Engineer: The target is a DUF86 domain-containing protein from Leptolyngbyaceae, possibly just one domain of it: MPRDLHSLFDIVHSAELVVQYTNGVLEEDFSTDEQLQDATIRRLLVIGEAAGRISEAGRNELSTIDWPKIRGLRNRLVHEYDNISLEIVWAIAQTEMTDLVSKIKPLLPTEDQLSTEE

The starting design is a 66-residue minibinder: SNSSDEDKAEKIFDLIDLLLGFFGDDLNSPRAKKALRIMIRILKRHIPDNPDAKELISIFEDIINQ

A model of the two together, with the target as the first chain:
């Protein structure tokens, strides 16, 4: 049952946007592009907040995901960010978002499936 | 400077712990090794003299070179 569906969709959608935003981008280009930095950080904050809304049942169904660590995105990035934070943001964008999508997205029902079961 | 380095170190360790959480127990994958190299670069760039950073760098390098 999709009791956490909106939060899981927010995670996947934002993770896919991070992948799109940083596709083909070099680290030095990211480090000087404030608009890209801001957009990417905003998506990571959405992921962290959405992870905090996942129910215990949802976390048990997706137990291979370390939910406390993903929720930490919000807590660690909600304040001002700086060059140190930007390097970690880049690492997360480059190494984690595709994997996160791959773990969650195949388990989500499609929009057609959701609309027919209402 | 040392006080500033300890404030930076705490922030860096918190953010590195966040990134490590994505890997669980699988630190030998190419994805994990890419992230470990980035973490090493961050530690060396910002707090190279911090004793805990030196320990982490050594651990991460051992993992990467296996």
């Amino acid at each position: 049952m999709p009791r956490d569906l909106h939060s899981l969709f927010d995670i996947v959608h934002s993770a896919e946007l991070v992948v799109q935003y940083t596709n083909g981008v070099l680290e030095e280009d990211f480090s000087t592009d404030e608009q890209l930095q801001d957009a990417t950080i905003r998506r990571l904050l959405v992921i962290g907040e959405a992870a905090g809304r996942i129910s215990e049942a949802g976390r048990n169904e997706l137990s291979t995901i370390d939910w406390p660590k993903i929720r930490g995105l919000r807590n660690r990035l909600v304040h001002e960010y700086d060059n140190i934070s930007l390097e970690i943001v880049w690492a997360i964008a480059q190494t984690e978002m595709t994997d996160l999508v791959s773990k969650i997205k195949p388990l989500l029902p499609t929009e057609d499936q959701l609309s027919t079961e209402e | 400077s040392n006080s500033s380095d300890e404030d930076k170190a705490e922030k860096i360790f918190d953010l590195i712990d966040l990134l490590l959480g994505f890997f669980g127990d699988d630190l030998n994958s190419p994805r994990a090794k890419k992230a470990l190299r980035i973490m090493i670069r961050i530690l060396k760039r910002h707090i190279p003299d911090n004793p805990d950073a030196k320990e982490l760098i050594s651990i991460f390098e051992d993992i990467i070179n296996q």

How does it sit on the target?

Analyst: The model finds no placement it trusts, so there are no contacts to describe. Structures and outcomes here all come from a prediction model's assessment of the interface, with nothing measured in a lab. Each step mutates the binder and is compared with the working design, the best so far.

Engineer: What does Leu18→Tyr/Leu19→Gln/Phe22→Ile do?

Analyst: All three lie in the binder's first helix, with no known partners. The predicted effect is negative. The variant also lacks a reliable placement, so contacts cannot explain it.

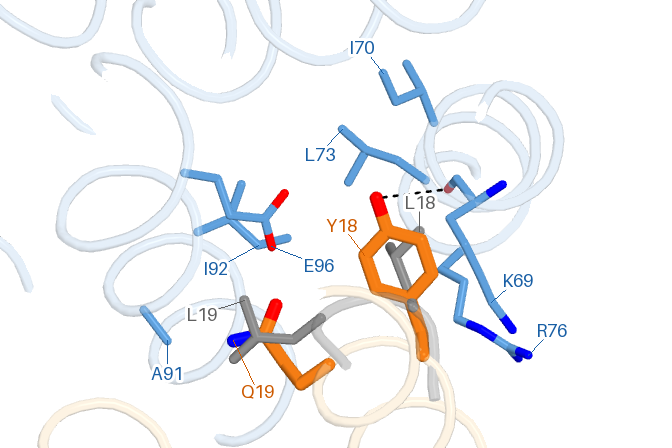
Leu18→Tyr/Leu19→Gln near target Leu73, Arg76 and Ile92, with old side chains gray, new ones orange and target residues blue. In every panel, a dashed line is a polar contact in that particular model; the text follows the consensus of the predictions, so the two can differ.

Engineer: And Asp14→Ser/Leu19→Phe?

Analyst: This removes a charge from the first helix and adds an aromatic ring. It is expected to reduce affinity, and the binder's position stays uncertain.

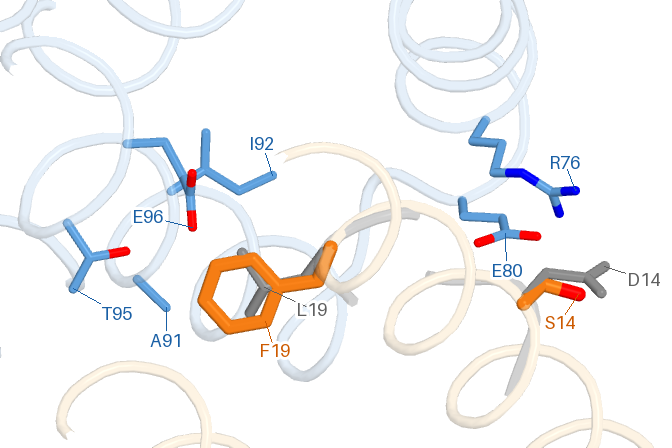
Asp14→Ser/Leu19→Phe with target Arg76, Ile92 and Glu96.

Engineer: What about Gly21→Met?

Analyst: That puts a long side chain where the first helix had none. It is computed to be unfavorable, again without a dependable structure to show why.

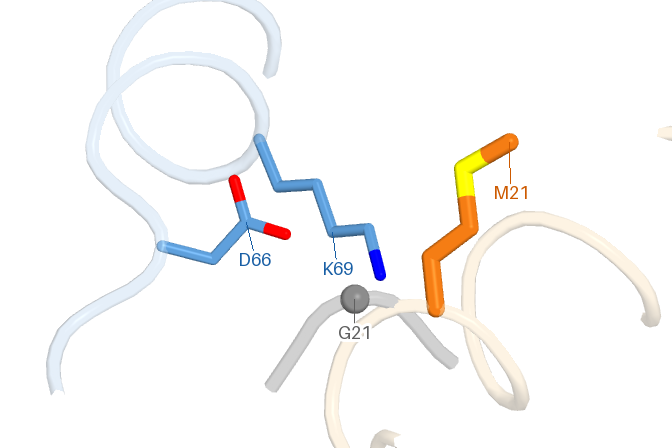
Gly21→Met with target Asp66 and Lys69.

Engineer: How does Phe22→Tyr/Ala35→Tyr fare?

Analyst: Each of the first two helices receives a tyrosine, at positions with no established contacts. The predicted effect is negative and the placement remains unresolved, so the starting design stays.

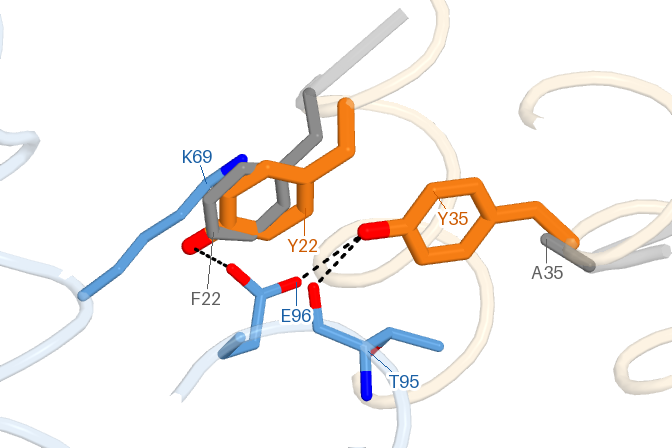
Phe22→Tyr/Ala35→Tyr with target Lys69, Thr95 and Glu96, the old binder laid onto the new pose.

Engineer: What happens with Phe23→Leu?

Analyst: A ring in the first helix, with no known partner, becomes a smaller hydrophobic side chain. This is expected to enhance affinity, and it becomes the working design. The binder now has a credible placement, with Leu23 against target Glu96. Leucine may let the helix settle more easily than the ring did.

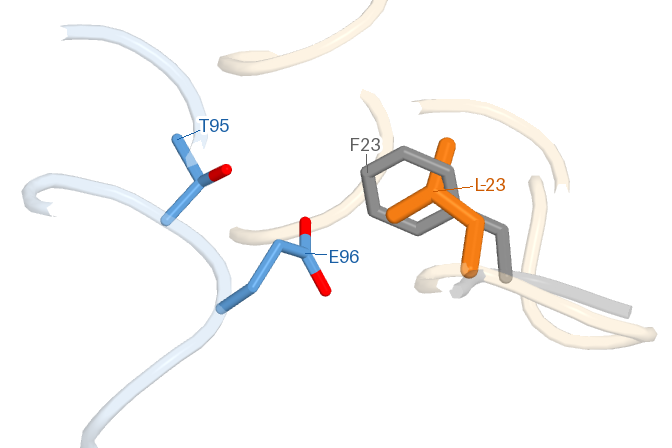
Phe23→Leu with target Thr95 and Glu96.

Engineer: From there, what about Leu18→Phe/Arg31→His?

Analyst: Leu18 rests against target Leu73, Arg76 and Ile92. Arg31, in the second helix, touches target Thr95 and forms salt bridges with Glu96 and Asp99, though it lies near the positive Lys103. The pair is computed to be strongly unfavorable, and the placement is lost. The ring may crowd its site, and the shorter, mostly neutral histidine is a poor partner for two acids, but their shares cannot be separated.

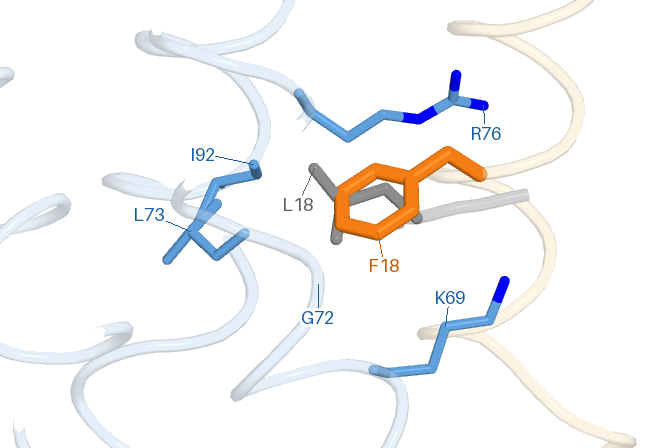
Leu18→Phe with target Leu73, Arg76 and Ile92.

Engineer: And Leu15→Asp/Ser29→Ala?

Analyst: Leu15 lies against target Ile84 and Ile88, while Ser29, in a loop, has no consistent partner. The predicted effect is negative, and the position becomes uncertain again. Putting a charge against two isoleucines is a plausible cause, though Ala29 could contribute.

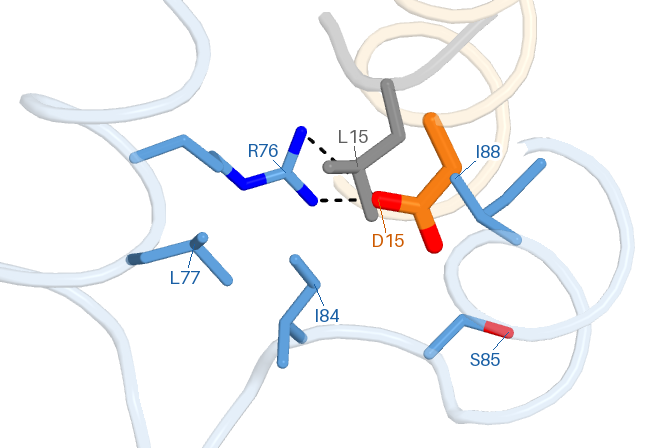
Leu15→Asp with target Ile84, Ser85 and Ile88.

Engineer: What does Gly24→Pro do?

Analyst: Gly24 is in the loop after the first helix and makes no lasting target contact. The mutation is expected to reduce affinity sharply, and no reliable placement survives. Glycine allows backbone angles that proline forbids, so the turn may need that freedom.

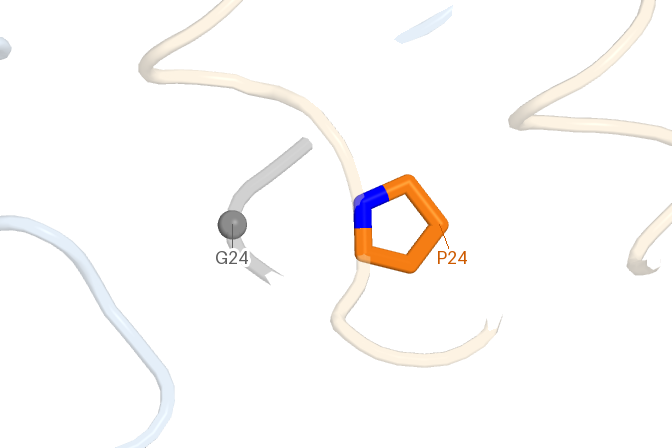
Gly24→Pro, with the variant laid onto the earlier pose and no target residue close enough to draw.

Engineer: How about Lys34→Leu?

Analyst: Lys34, in the second helix, leans on target Thr95. The swap is computed to be unfavorable. Leucine keeps that contact, so the contacts offer no explanation; a long, charged side chain may suit these polar surroundings better.

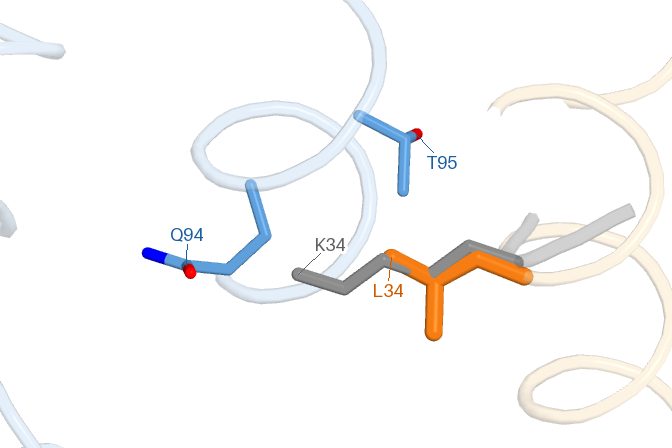
Lys34→Leu with target Gln94 and Thr95.

Engineer: And Asp14→Glu/Lys34→Arg?

Analyst: Asp14 forms a salt bridge with target Arg76, and Lys34 meets Thr95 as before. Although both charges are preserved, the predicted effect is negative. Arg34 still reaches Thr95, but Glu14 only grazes Arg76. Its extra carbon may misplace the acid for the salt bridge.

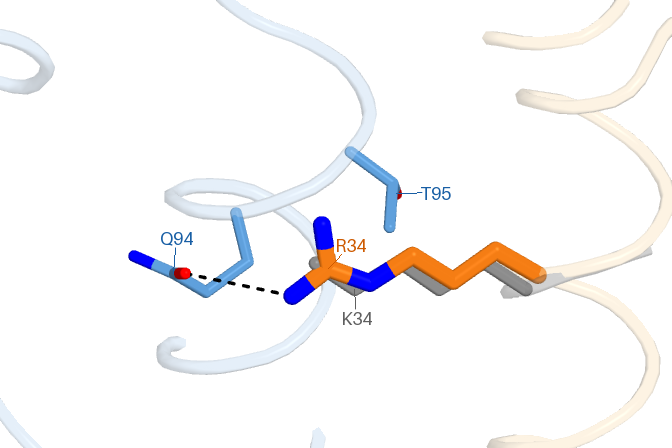
Lys34→Arg with target Gln94 and Thr95.

Engineer: What about Leu15→Asp/Gly24→Pro/Arg31→Pro?

Analyst: These replace the leucine on target Ile84 and Ile88, the loop glycine, and the arginine bridging target Glu96 and Asp99. Together they are expected to reduce affinity greatly, with no trustworthy placement left. Pro24 alone had a large predicted cost, so this says little about the other two.

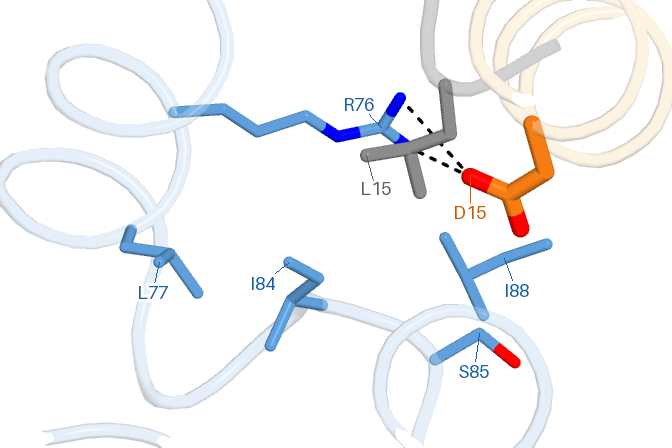
Leu15→Asp with target Ile84, Ser85 and Ile88.

Engineer: What does Arg31→Lys do by itself?

Analyst: It keeps the positive charge facing target Glu96 and Asp99. The predicted effect is strongly negative, and the model can no longer place the binder. Charge alone seems insufficient: arginine's longer reach and broad guanidinium group may be needed to engage both acids.

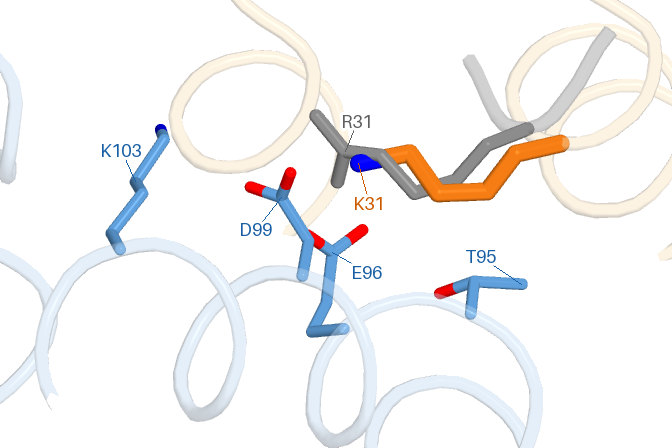
Arg31→Lys with target Glu96, Asp99 and Lys103.

Engineer: How does Lys11→Ser/Leu19→Tyr fare?

Analyst: Lys11, in the first helix, has salt bridges to target Glu80 and Asp82 and a hydrogen bond to Ser85. Leu19 touches target Ile92 and Glu96. The pair is computed to be strongly favorable and joins the working design.

Ser11 has no regular partner, while Tyr19 keeps leucine's contacts, adds target Ala91 and hydrogen-bonds to Thr95. Binder Leu15 gains target Ser85, binder Phe22 gains target Leu100, and binder Gly21 makes a backbone hydrogen bond with target Asp66. Binder Ala35 leaves target Thr95, and binder Arg41 loses a salt bridge to target Glu27. The binder apparently reseats, perhaps because tyrosine offers both a packing surface and a hydroxyl, though losing Lys11 may also help.

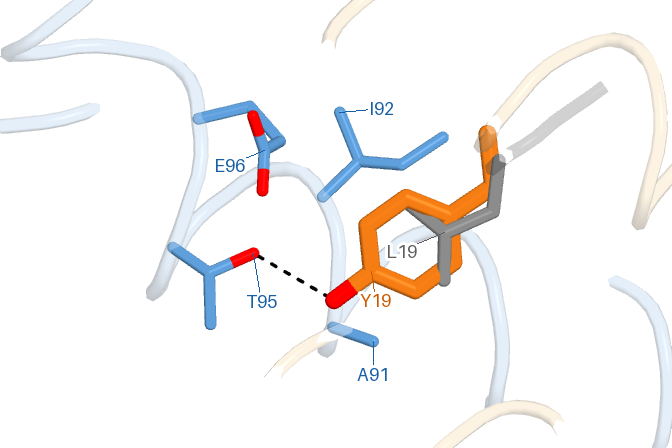
Leu19→Tyr with target Ala91, Ile92, Thr95 and Glu96.

Engineer: What happens with Tyr19→Val?

Analyst: Valine replaces the ring spanning target Ala91, Ile92 and Glu96, along with the hydroxyl bonded to Thr95. This is expected to reduce affinity markedly, and the placement becomes unreliable. Valine is probably too short to cover that patch, and its side chain cannot hydrogen-bond.

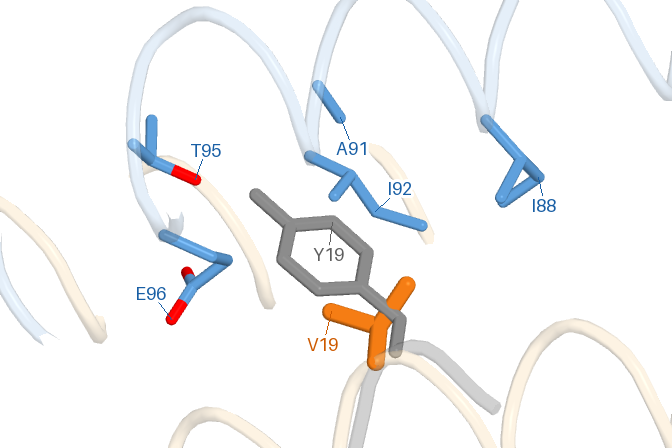
Tyr19→Val with target Ala91, Ile92, Thr95 and Glu96.

Engineer: And Gly24→Pro on this working design?

Analyst: Gly24 now brushes target Thr64 and Asp66. The predicted effect is strongly negative, with the placement lost once more. Since that happens with or without those light contacts, loop geometry is the likelier cause.

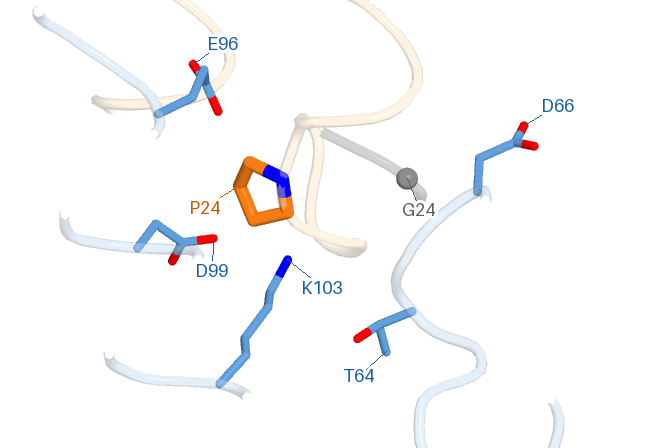
Gly24→Pro with target Thr64 and Asp66, the variant laid onto the earlier pose.

Engineer: What about Leu18→Ile/Asp25→Ser/Lys34→Arg?

Analyst: Leu18 now contacts target Ile70, Leu73 and Ile92. Asp25, in the loop, skims target Ser63 and Thr64, and Lys34 remains on Thr95. The combination is expected to enhance affinity greatly, and all three are carried forward.

Ile18 lies against target Gly72, Leu73 and Arg76, and binder Phe22 gains Leu73 too. Ser25 makes a backbone hydrogen bond with target Thr64, while Arg34 keeps Thr95. Isoleucine's shape may leave room for Phe22, and removing a charge near target Asp66 may let the loop approach. No mutation can take sole credit, and Arg34 also appeared in an unfavorable pair.

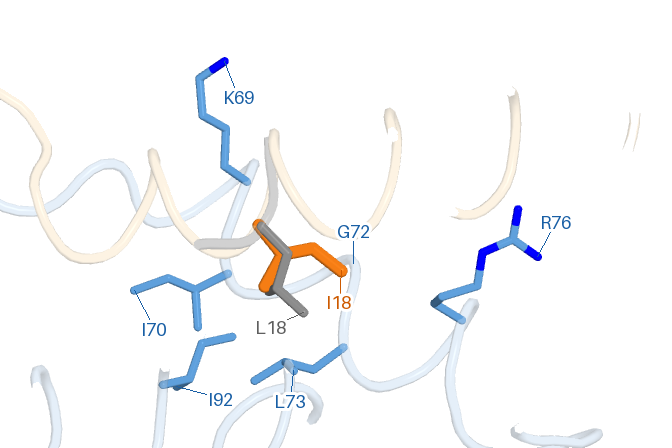
Leu18→Ile with target Gly72, Leu73 and Arg76.

Engineer: How does Leu15→Tyr/Ile38→Thr/His46→Asn do?

Analyst: Leu15 sits on target Ser85 and Ile88. In the second helix, Ile38 lightly meets target Ala91 and Thr95, and His46 touches target Ile84 and hydrogen-bonds to Glu87. The set is computed to be strongly unfavorable.

Tyr15 adds target Arg76 and Leu77, and binder Arg41 gains a salt bridge to Glu87. However, Thr38 only grazes Ala91, and Asn46 keeps Ile84 without the hydrogen bond. Binder Ser25 and Arg34 also lose target Thr64 and Thr95. The larger ring may shift the binder, or the smaller side chains may loosen the second helix's hold.

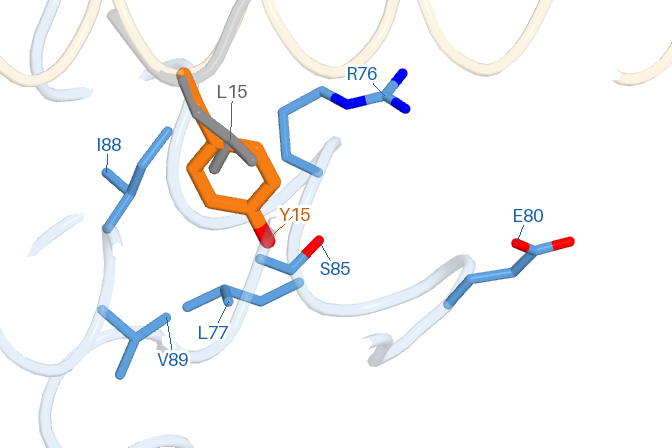
Leu15→Tyr with target Arg76, Leu77, Ser85 and Ile88.

Engineer: And Asp17→Gly/Tyr19→Val?

Analyst: Asp17, in the first helix, forms a salt bridge with target Lys69, and Tyr19 holds its patch around target Ile92 and Thr95. The predicted effect is strongly negative.

Gly17 hardly reaches Lys69, and Val19 touches only target Ile88 and Ile92. Binder Leu23, Arg31 and Arg34 pick up target Glu96, Thr95 and Gln94 respectively, but binder Asp14 loses its packing against target Arg76, and Ser25 loses its backbone bond. Valine alone was already costly in the predictions, so glycine's share is unclear.

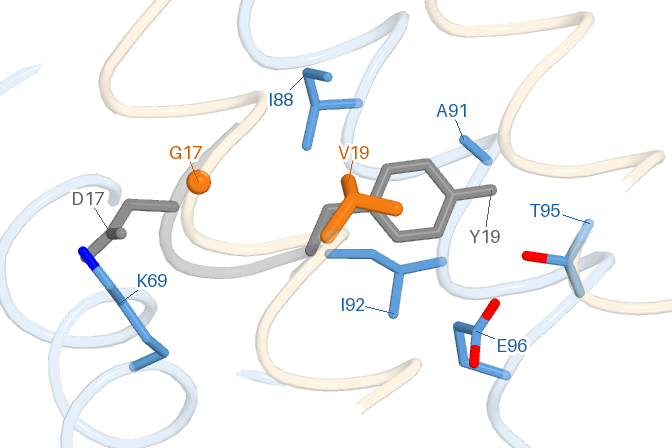
Asp17→Gly/Tyr19→Val with target Lys69, Ile88, Ile92 and Thr95.

Engineer: Which design is best overall?

Analyst: The one carrying Lys11→Ser/Leu18→Ile/Leu19→Tyr/Phe23→Leu/Asp25→Ser/Lys34→Arg. Its interface is confidently modelled, and its predicted affinity is far better than the start's.

Its sequence is: SNSSDEDKAESIFDLIDIYLGFLGSDLNSPRAKRALRIMIRILKRHIPDNPDAKELISIFEDIINQ

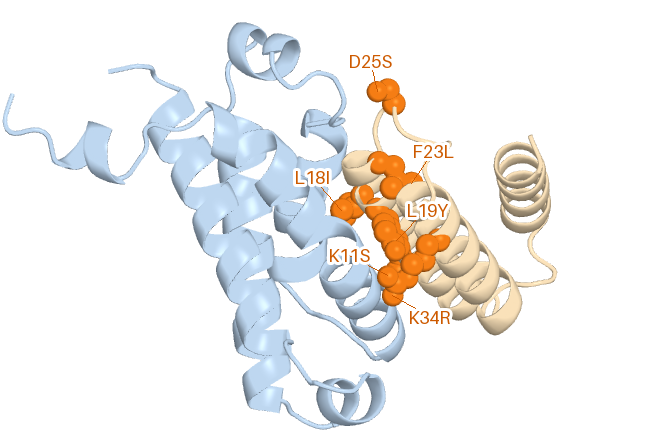
The final complex, with the target pale blue, the binder pale orange and side chains that differ from the start as orange spheres.

Engineer: So what does this target want from a binder?

Analyst: The predictions favor a largely hydrophobic face on the first helix. Binder Ile12 and Leu15 cover target Ile84 and Ile88, Ile18 meets target Leu73, and Phe22 lies among target Ile70, Leu73, Ile92, Met97 and Leu100. Position 19 does best with tyrosine, which covers target Ile92 and bonds to Thr95, and position 23 prefers leucine to phenylalanine.

Around that face, the favored design matches charges: binder Asp14 with target Arg76, Asp17 with Lys69, Arg31 with both Glu96 and Asp99, and Arg45 with Glu87, which binder His46 also hydrogen-bonds. Binder Gly21 and Ser25 add backbone bonds to target Asp66 and Thr64.

Single mutations argue against methionine at 21, leucine at 34 and especially valine at 19, proline at 24 and lysine at 31. Evidence only from combinations also cautions against aspartate or tyrosine at 15, glutamate at 14 and aromatic rings at 18.